Mutating a minibinder against an antibiotic biosynthesis monooxygenase

The target was an antibiotic biosynthesis monooxygenase from Bacillota, possibly just one domain of it.

Target sequence: MIKVIAKSIIKDGELEKVIDLYDELVQKTRQEDGCISYDLFQDINNENILTIVEQWESEEHLETHKKTVHFTRIVPQISDKRLNSEINILTKLK

Starting minibinder: GISRARYAELARAARADFRQLFREAVREEGLRVDDEAERIFDEFFEENEDDFVRIYAIVFADPNGYQNPGFDAMLRKLPELMEELLARVRAAQ

Backbone model:
């Protein structure tokens, strides 16, 4: 079981566009085999900080996710609209 | 520098995985995945092999590729290549 924390700091003025892009990405990703959860969060102190919290059955499912049509079409558009990102790919210890 | 053998391995994997992505994209547009579409893919992949292999190596084959300074550029280049492919399939159908 793999947990992913994908934090993005969104450029000023791009927030609504990025949230709209996430509508399709979230909906389609939740339908993928091995997707346990895929949820978008917004920082309560800075609205431009968005975080996807993902849970996958395996690293193989996460690898397959990156090769989907929705990932390869949508994620680049989000990448174009962010200042910074941080991704942590985690396994549970406790 | 990657070795000739490693490049060939990456190219084979990239062709297989990007073909699958292409097929799914064609179907999502309501177009047919027929022999002509497959030929269009193979020709385009060969025309752009170095680009596809570089994208594959950085974005997909490297678990730590997201730390590569070129990661976002390669990630953005993929939909440009896929849109060109889809345009060729639309023109053929």
């Amino acid at each position: 079981m793999i947990k992913v924390i994908a934090k993005s700091i969104i450029k000023d003025g791009e927030l609504e566009k990025v949230i709209d892009l996430y509508d399709e990405l979230v909906q389609k990703t939740r339908q993928e085999d091995g997707c346990i959860s895929y949820d978008l969060f917004q920082d309560i102190n800075n609205e431009n900080i968005l975080t996807i919290v993902e849970q996958w059955e395996s690293e193989e499912h996460l690898e397959t996710h990156k090769k989907t049509v929705h990932f390869t079409r949508i994620v680049p558009q989000i990448s174009d609209k962010r200042l910074n990102s941080e991704i942590n790919i985690l396994t549970k210890l406790k | 520098g990657i070795s000739r053998a490693r490049y060939a391995e990456l190219a084979r994997a990239a062709r297989a995985d990007f073909r699958q992505l292409f097929r799914e994209a064609v179907r999502e547009e309501g177009l047919r995945v027929d022999d002509e579409a497959e030929r269009i893919f193979d020709e385009f992949f060969e025309e752009n092999e170095d680009d596809f292999v570089r994208i594959y190596a950085i974005v997909f084959a490297d678990p730590n590729g997201y730390q590569n300074p070129g990661f976002d550029a390669m990630l953005r280049k993929l939909p440009e290549l896929m849109e060109e492919l889809l345009a060729r399939v639309r023109a053929a159908q």

All the structures here were predicted, and every verdict on binding was computed from them rather than measured.

Step 1. Under the binder mutation E80R, predicted binding to the target was essentially unaffected. Position 80 sat in the binder's third helix, and neither glutamate nor arginine made steady contact with the target from there. Even a charge reversal can pass unnoticed when the side chain has no partner. The starting design remained the running best.

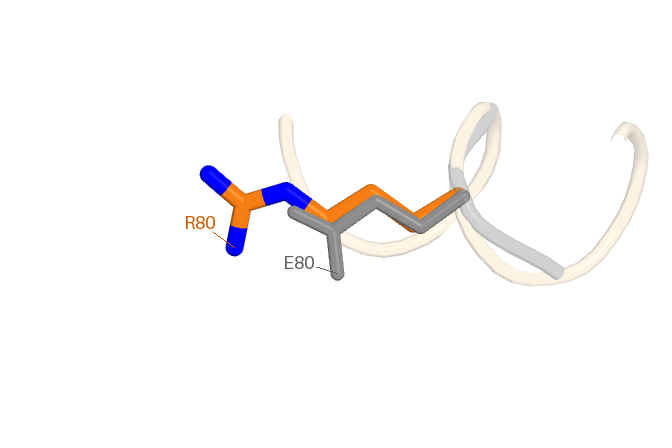
E80R, with no target residue near enough to draw; in these close-ups the old side chain is gray, the new one orange and the target's residues blue. Dashes in these pictures mark polar contacts in a single prediction; the discussion ignores those that don't recur across predictions.

Step 2. Under E28W, modelled affinity for the target went down sharply. The glutamate, in the binder's first helix, had rested against the target's V69. Tryptophan gave up that contact and only grazed the target's K28. We might expect a large ring to like a valine, but a flexible acid probably suited this spot beside a lysine better. The mutation was dropped.

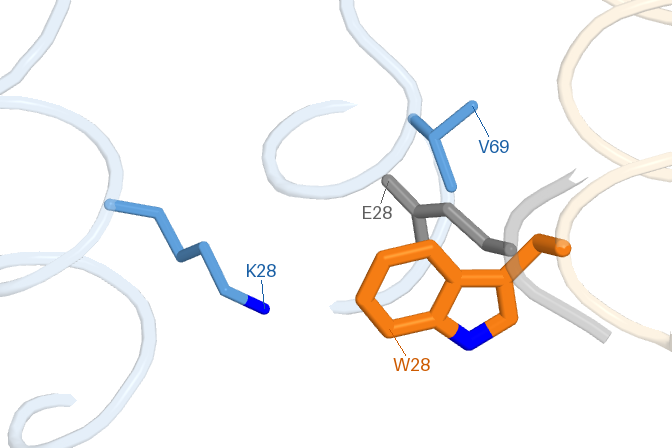
E28W, with the target's K28 and V69.

Step 3. The F60E variant's predicted grip on the target was far looser than before. From the binder's second helix, F60 had lain against the target's K66 and K67. An acid sounds reasonable next to lysines, yet the variant could not be placed on the target with confidence. Lysine has a long hydrocarbon stem, and the ring's job was probably to cover those stems. F60 stayed.

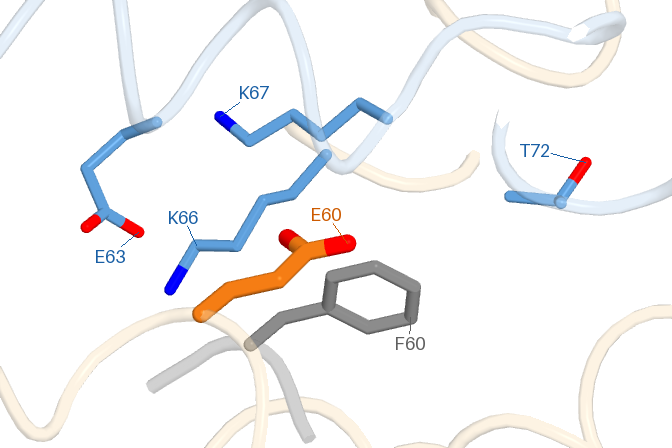
F60E, with the target's E63, K66, K67 and T72.

Step 4. Under E24W+L75V, computed binding was much worse. The binder's E24, in the first helix, had touched the target's V69, and its L75, in the third, had touched the target's P76. The variant had no reliable binding position. Tryptophan may have crowded the interface, or valine may have been too short, but with both changed together we could not tell. Neither was kept.

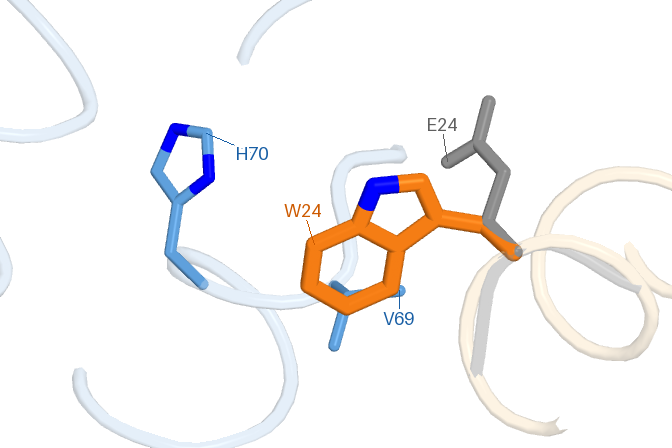
E24W, with the variant laid onto the earlier design's pose beside the target's V69 and H70.

Step 5. Under D17N+Y66R, predicted affinity fell steeply. D17, in the binder's first helix, had formed a salt bridge with the target's K67, while the binder's loop residue Y66 had leaned on the target's I87. The pair removed a negative charge beside a lysine and put a positive one beside a hydrophobic side chain. No trustworthy complex emerged, the blame could not be divided, and both mutations were discarded.

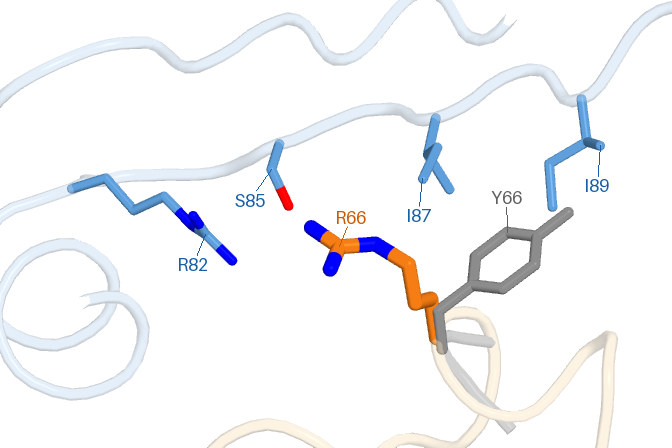
Y66R, with the target's R82, S85, I87 and I89.

Step 6. The A25R+L75A variant's modelled grip was far looser than that of the running best. The binder's A25, in the first helix, had only brushed the target's V69, and its L75 had met the target's P76. Again the binder's placement became uncertain. This echoed step 4, where L75 also shrank, but each time another mutation came along, so the loss of leucine was only a suspect. The pair was set aside.

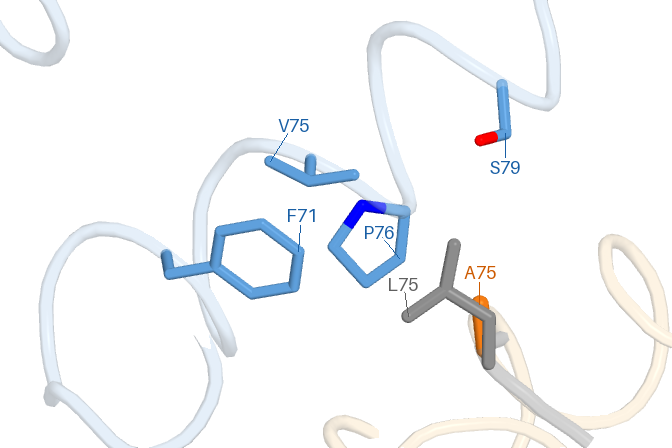
L75A, with the target's F71, V75, P76 and S79.

Step 7. Under F60R, binding was predicted to be much worse. Arginine replaced the binder's ring beside the target's K66 and K67, and no dependable arrangement of the complex remained. Charge repulsion is tempting as an explanation, but glutamate had also done very badly here. Loss of the flat, nonpolar ring fitted both results, and we kept F60.

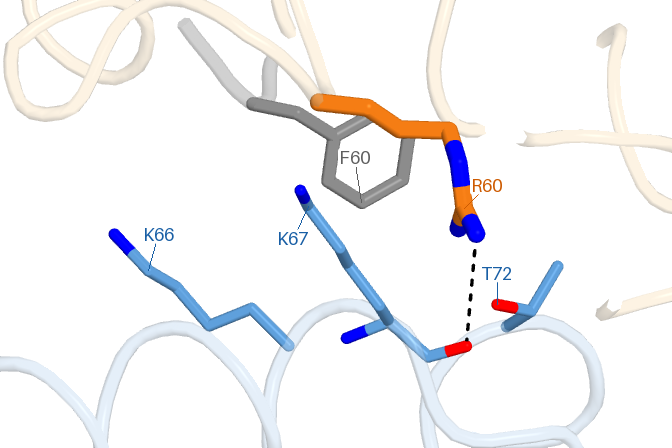
F60R, with the target's K66, K67 and T72.

Step 8. Under L78R, expected affinity went down a long way. L78, in the binder's third helix, had nestled against the target's T72, and with arginine the binding position was left in doubt. Threonine offers a methyl group to a leucine but no opposite charge to an arginine, so a charge was probably costly to accommodate there. The starting design was still the running best.

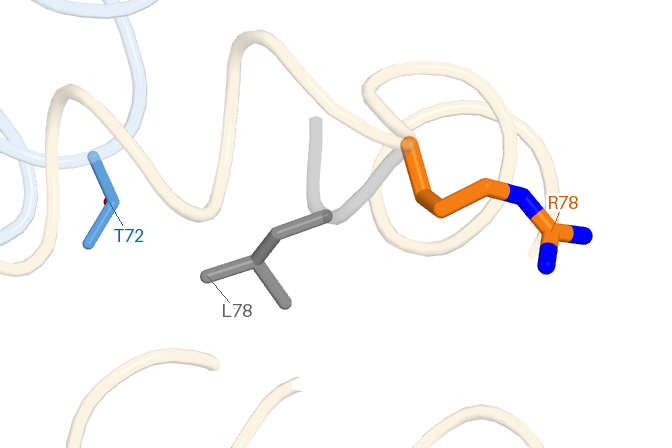
L78R, with the variant laid onto the earlier design's pose beside the target's T72.

Step 9. The L75W variant's predicted grip was looser than before. The binder's leucine had touched the target's P76, whereas tryptophan spread across its F71, T72, V75 and P76. Elsewhere the binder's R76 gained a salt bridge with the target's D80, and its V59 lost a hydrogen bond to the backbone of the target's K66. The wider contact did not explain the decline, though the bulky ring may have nudged the binder out of its fit. Leucine stayed.

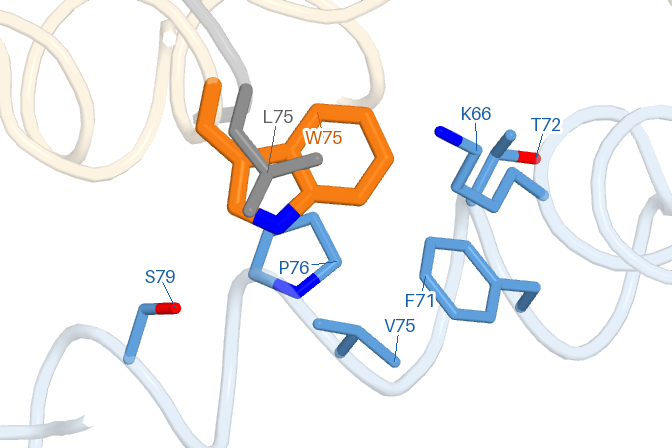
L75W, with the target's K66, F71, T72, V75, P76 and S79.

Step 10. Under E24D, modelled binding was better. The mutation kept the charge and shortened this first-helix side chain by one carbon, so that it now only skimmed the target's V69. The backbone hydrogen bond between the binder's V59 and the target's K66 disappeared too. The contacts therefore gave no clear reason for the gain; perhaps a shorter acid was easier to fit beside a nonpolar valine. This variant became the running best.

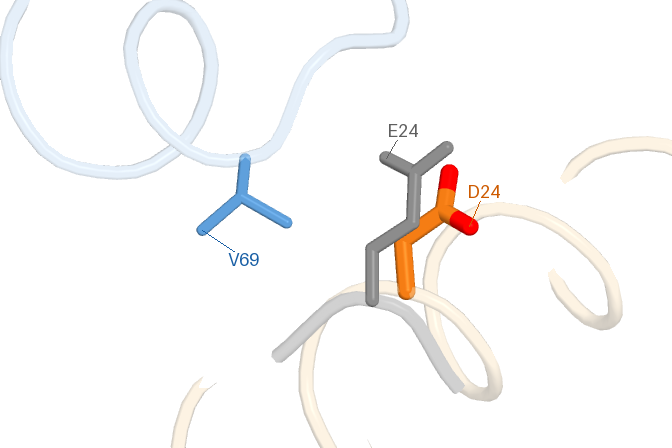
E24D, with the target's V69.

Step 11. Under A11S, computed affinity held about steady. Neither alanine nor serine at this position in the binder's first helix had any lasting contact with the target, so the added hydroxyl presumably had nothing to offer the interface. It was not carried forward.

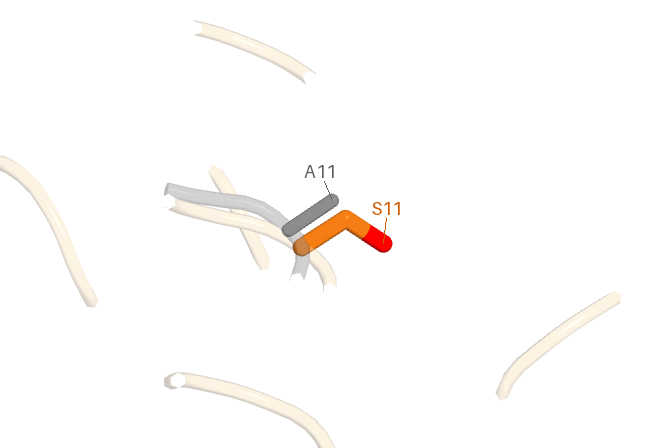
A11S, with no target residue near enough to draw.

Step 12. The E29D variant's grip on the target was predicted to be tighter than before. The glutamate, in the binder's first helix, had found no steady partner, but aspartate formed a salt bridge with the target's R73. Since the charge was unchanged, the gain probably came from geometry, with the shorter side chain holding its carboxylate where the arginine could meet it. E29D joined E24D in the running best.

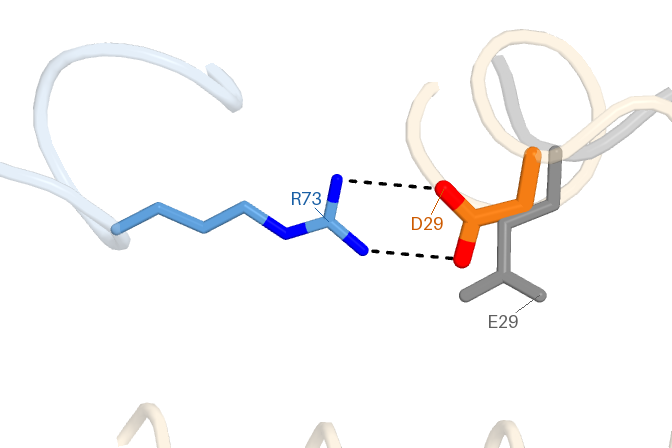
E29D, with the target's R73.

Step 13. Under Y66W+P79A, predicted binding was better. In the binder's loop, tyrosine had reached the target's I87, while tryptophan reached its L62, K66, F71, I87 and I89, a largely hydrophobic patch spanning helix and strand. In the third helix, alanine kept proline's contact with the target's P76. Around them, the binder's Q67 gained a hydrogen bond to the target's I87 backbone, its E28 a salt bridge with the target's K28, and its L75 a contact with the target's F71, although its R76 no longer pressed against the target's D80. The larger ring was an attractive explanation, but replacing a proline can also relax a helix, and neither mutation was tried alone. Both entered the running best.

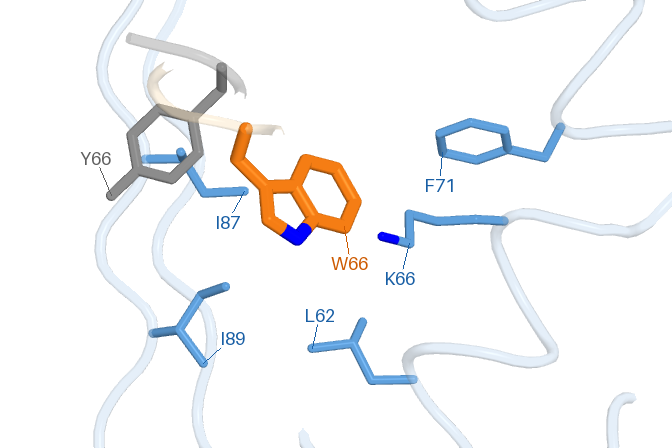
Y66W, with the target's L62, K66, F71, I87 and I89.

Step 14. Under L75I+A79S, modelled affinity stayed about level. The binder's isoleucine kept the target's F71 and P76 but lost its V75, and serine still touched its P76. The binder's W66 gained a hydrogen bond to the target's E63, and the binder's own F71 met the target's K66 and F71, while the binder's L78 left the target's T72. These conservative changes seemed to trade one contact for another, and the running best stood.

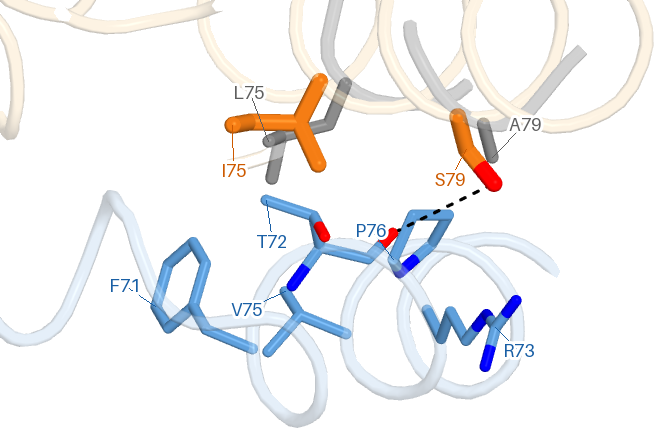
L75I+A79S, with the target's F71, T72, R73, V75 and P76.

Step 15. The V59D variant's expected grip was hardly tighter or looser than before. The hydrogen bond from this second-helix position to the target's K66 was present again in the running best, and aspartate preserved it. It involved the backbone, which may be why the side chain mattered little. The binder's W66 and F71 made the same new contacts as in step 14, and its A79 slipped off the target's P76. Valine was retained.

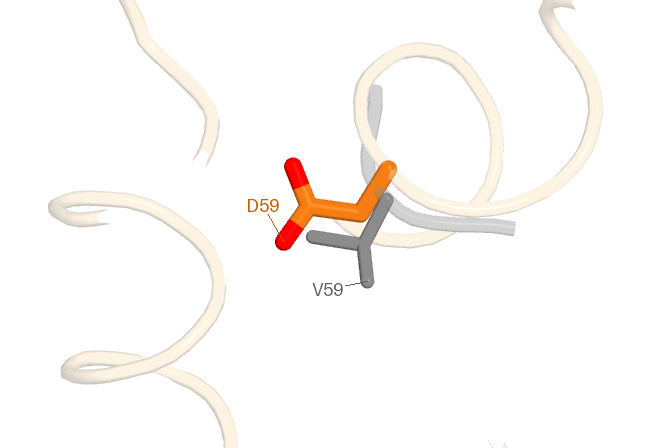
V59D, with no target residue near enough to draw.

Step 16. Under D17L, computed binding was largely unaffected. The binder's leucine lost the salt bridge with the target's K67 but still lay along that lysine. The binder's W66 again bonded to the target's E63, and the two proteins' F71 rings met. So the salt bridge looked dispensable here, perhaps because nonpolar contact made up for it. That cast some suspicion on Y66R in step 5, though in a different background. D17 stayed.

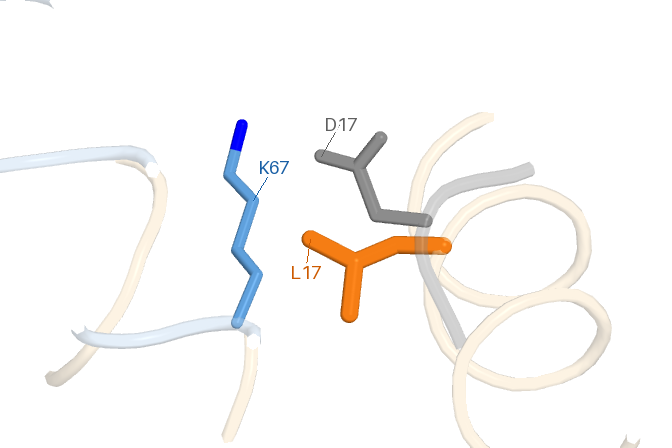
D17L, with the target's K67.

Step 17. Under D72Q, predicted affinity went down. From the binder's third helix, D72 had sat snugly against the target's S79, hydrogen bonded to it, and formed a salt bridge with the target's R82. Glutamine preserved only the hydrogen bond. A neutral, longer side chain apparently could not replace both the charge and the close fit, so aspartate was kept.

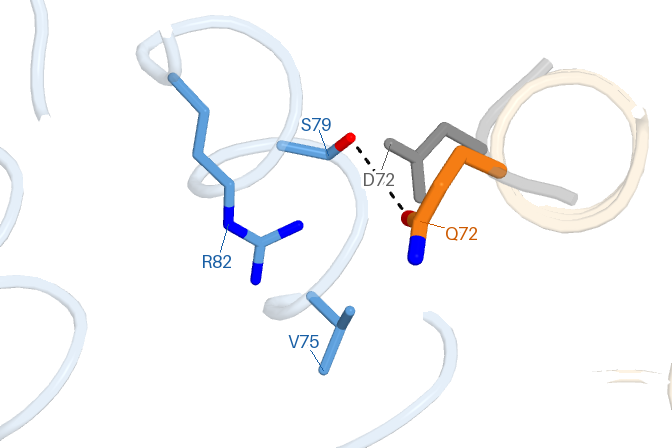
D72Q, with the target's V75, S79 and R82.

Step 18. The A25Y+A79T variant's modelled grip was much the same as before. The binder's Y25 kept alanine's contact with the target's V69, reached its R73 and hydrogen bonded to its T72. The binder's T79 traded the target's P76 for T72, touching it and bonding to its backbone. The binder's L75 also reached T72 and its F71 met the target's K66 and F71, but its L21 and L78 both lost T72. The new contacts seemed mostly to displace old ones, and the pair was not adopted.

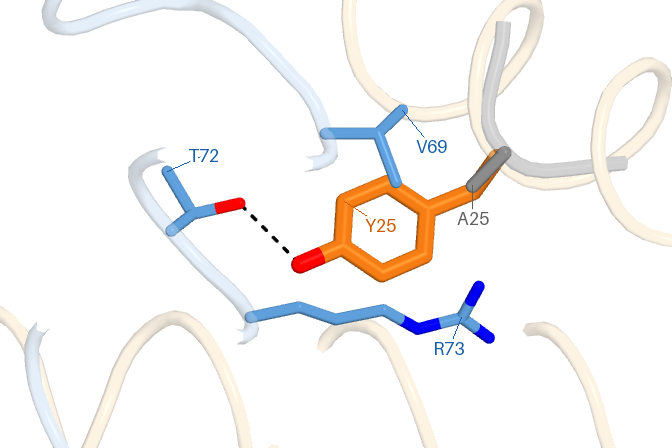
A25Y, with the target's V69, T72 and R73.

Step 19. Under E28K, binding was predicted to be worse. By now the binder's E28 formed salt bridges with the target's K28 and R73. Lysine still touched the target's V69, but it lost those bridges and brought a positive charge close to the target's K28. The binder's W66 also lost the target's L62. Together with E28W, this suggested that the position needed its acid, and the mutation was rejected.

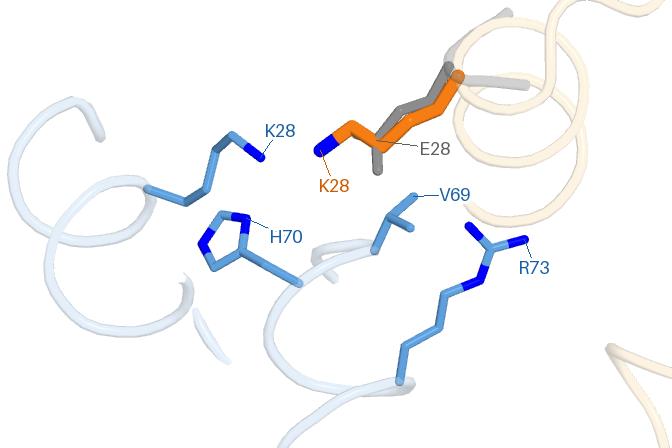
E28K, with the target's K28, V69, H70 and R73.

The best design overall was the one from step 13, carrying E24D+E29D+Y66W+P79A. Its predicted binding was far better than the starting design's, and its interface was modelled with confidence.

Final minibinder: GISRARYAELARAARADFRQLFRDAVREDGLRVDDEAERIFDEFFEENEDDFVRIYAIVFADPNGWQNPGFDAMLRKLAELMEELLARVRAAQ

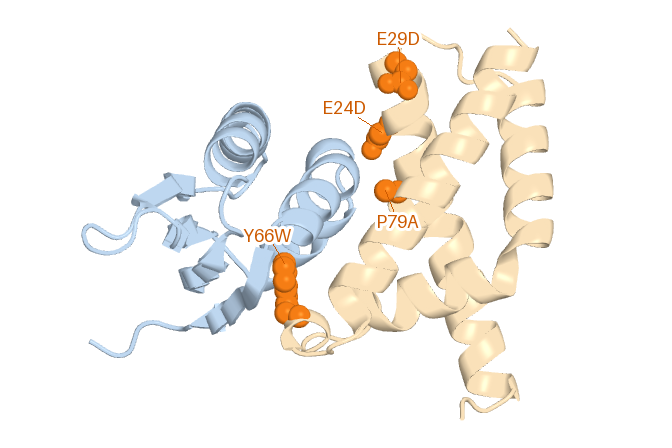
The whole final complex, with the target pale blue, the binder pale orange and the side chains that differ from the start as orange spheres.

So what did this target want? The predictions favored nonpolar cover along its helical face and the neighbouring strand. That meant the binder's F60 against the target's K66 and K67, a leucine-sized side chain at binder position 75 against the target's F71, V75 and P76, and the binder's L78 and L21 around the target's T72. They also favored tryptophan at binder position 66, on the patch from the target's L62 to I89, together with alanine at binder position 79.

Around that core, the predictions favored well-placed acids on the binder: E28 facing the target's K28 and R73, D29 facing its R73, and D72 facing its S79 and R82. Aspartate also beat glutamate at binder position 24, for reasons that remained unclear. Binder positions 11, 17, 59 and 80 each tolerated a substitution.

They argued against a charge at binder position 60 or 78, against giving up the acid at 28 or 72, and against tryptophan at 75. Shrinking residue 75 looked risky too, though it was only tried alongside other mutations. Extra contacts alone did not ensure better predicted binding, so each had to be weighed against what it displaced.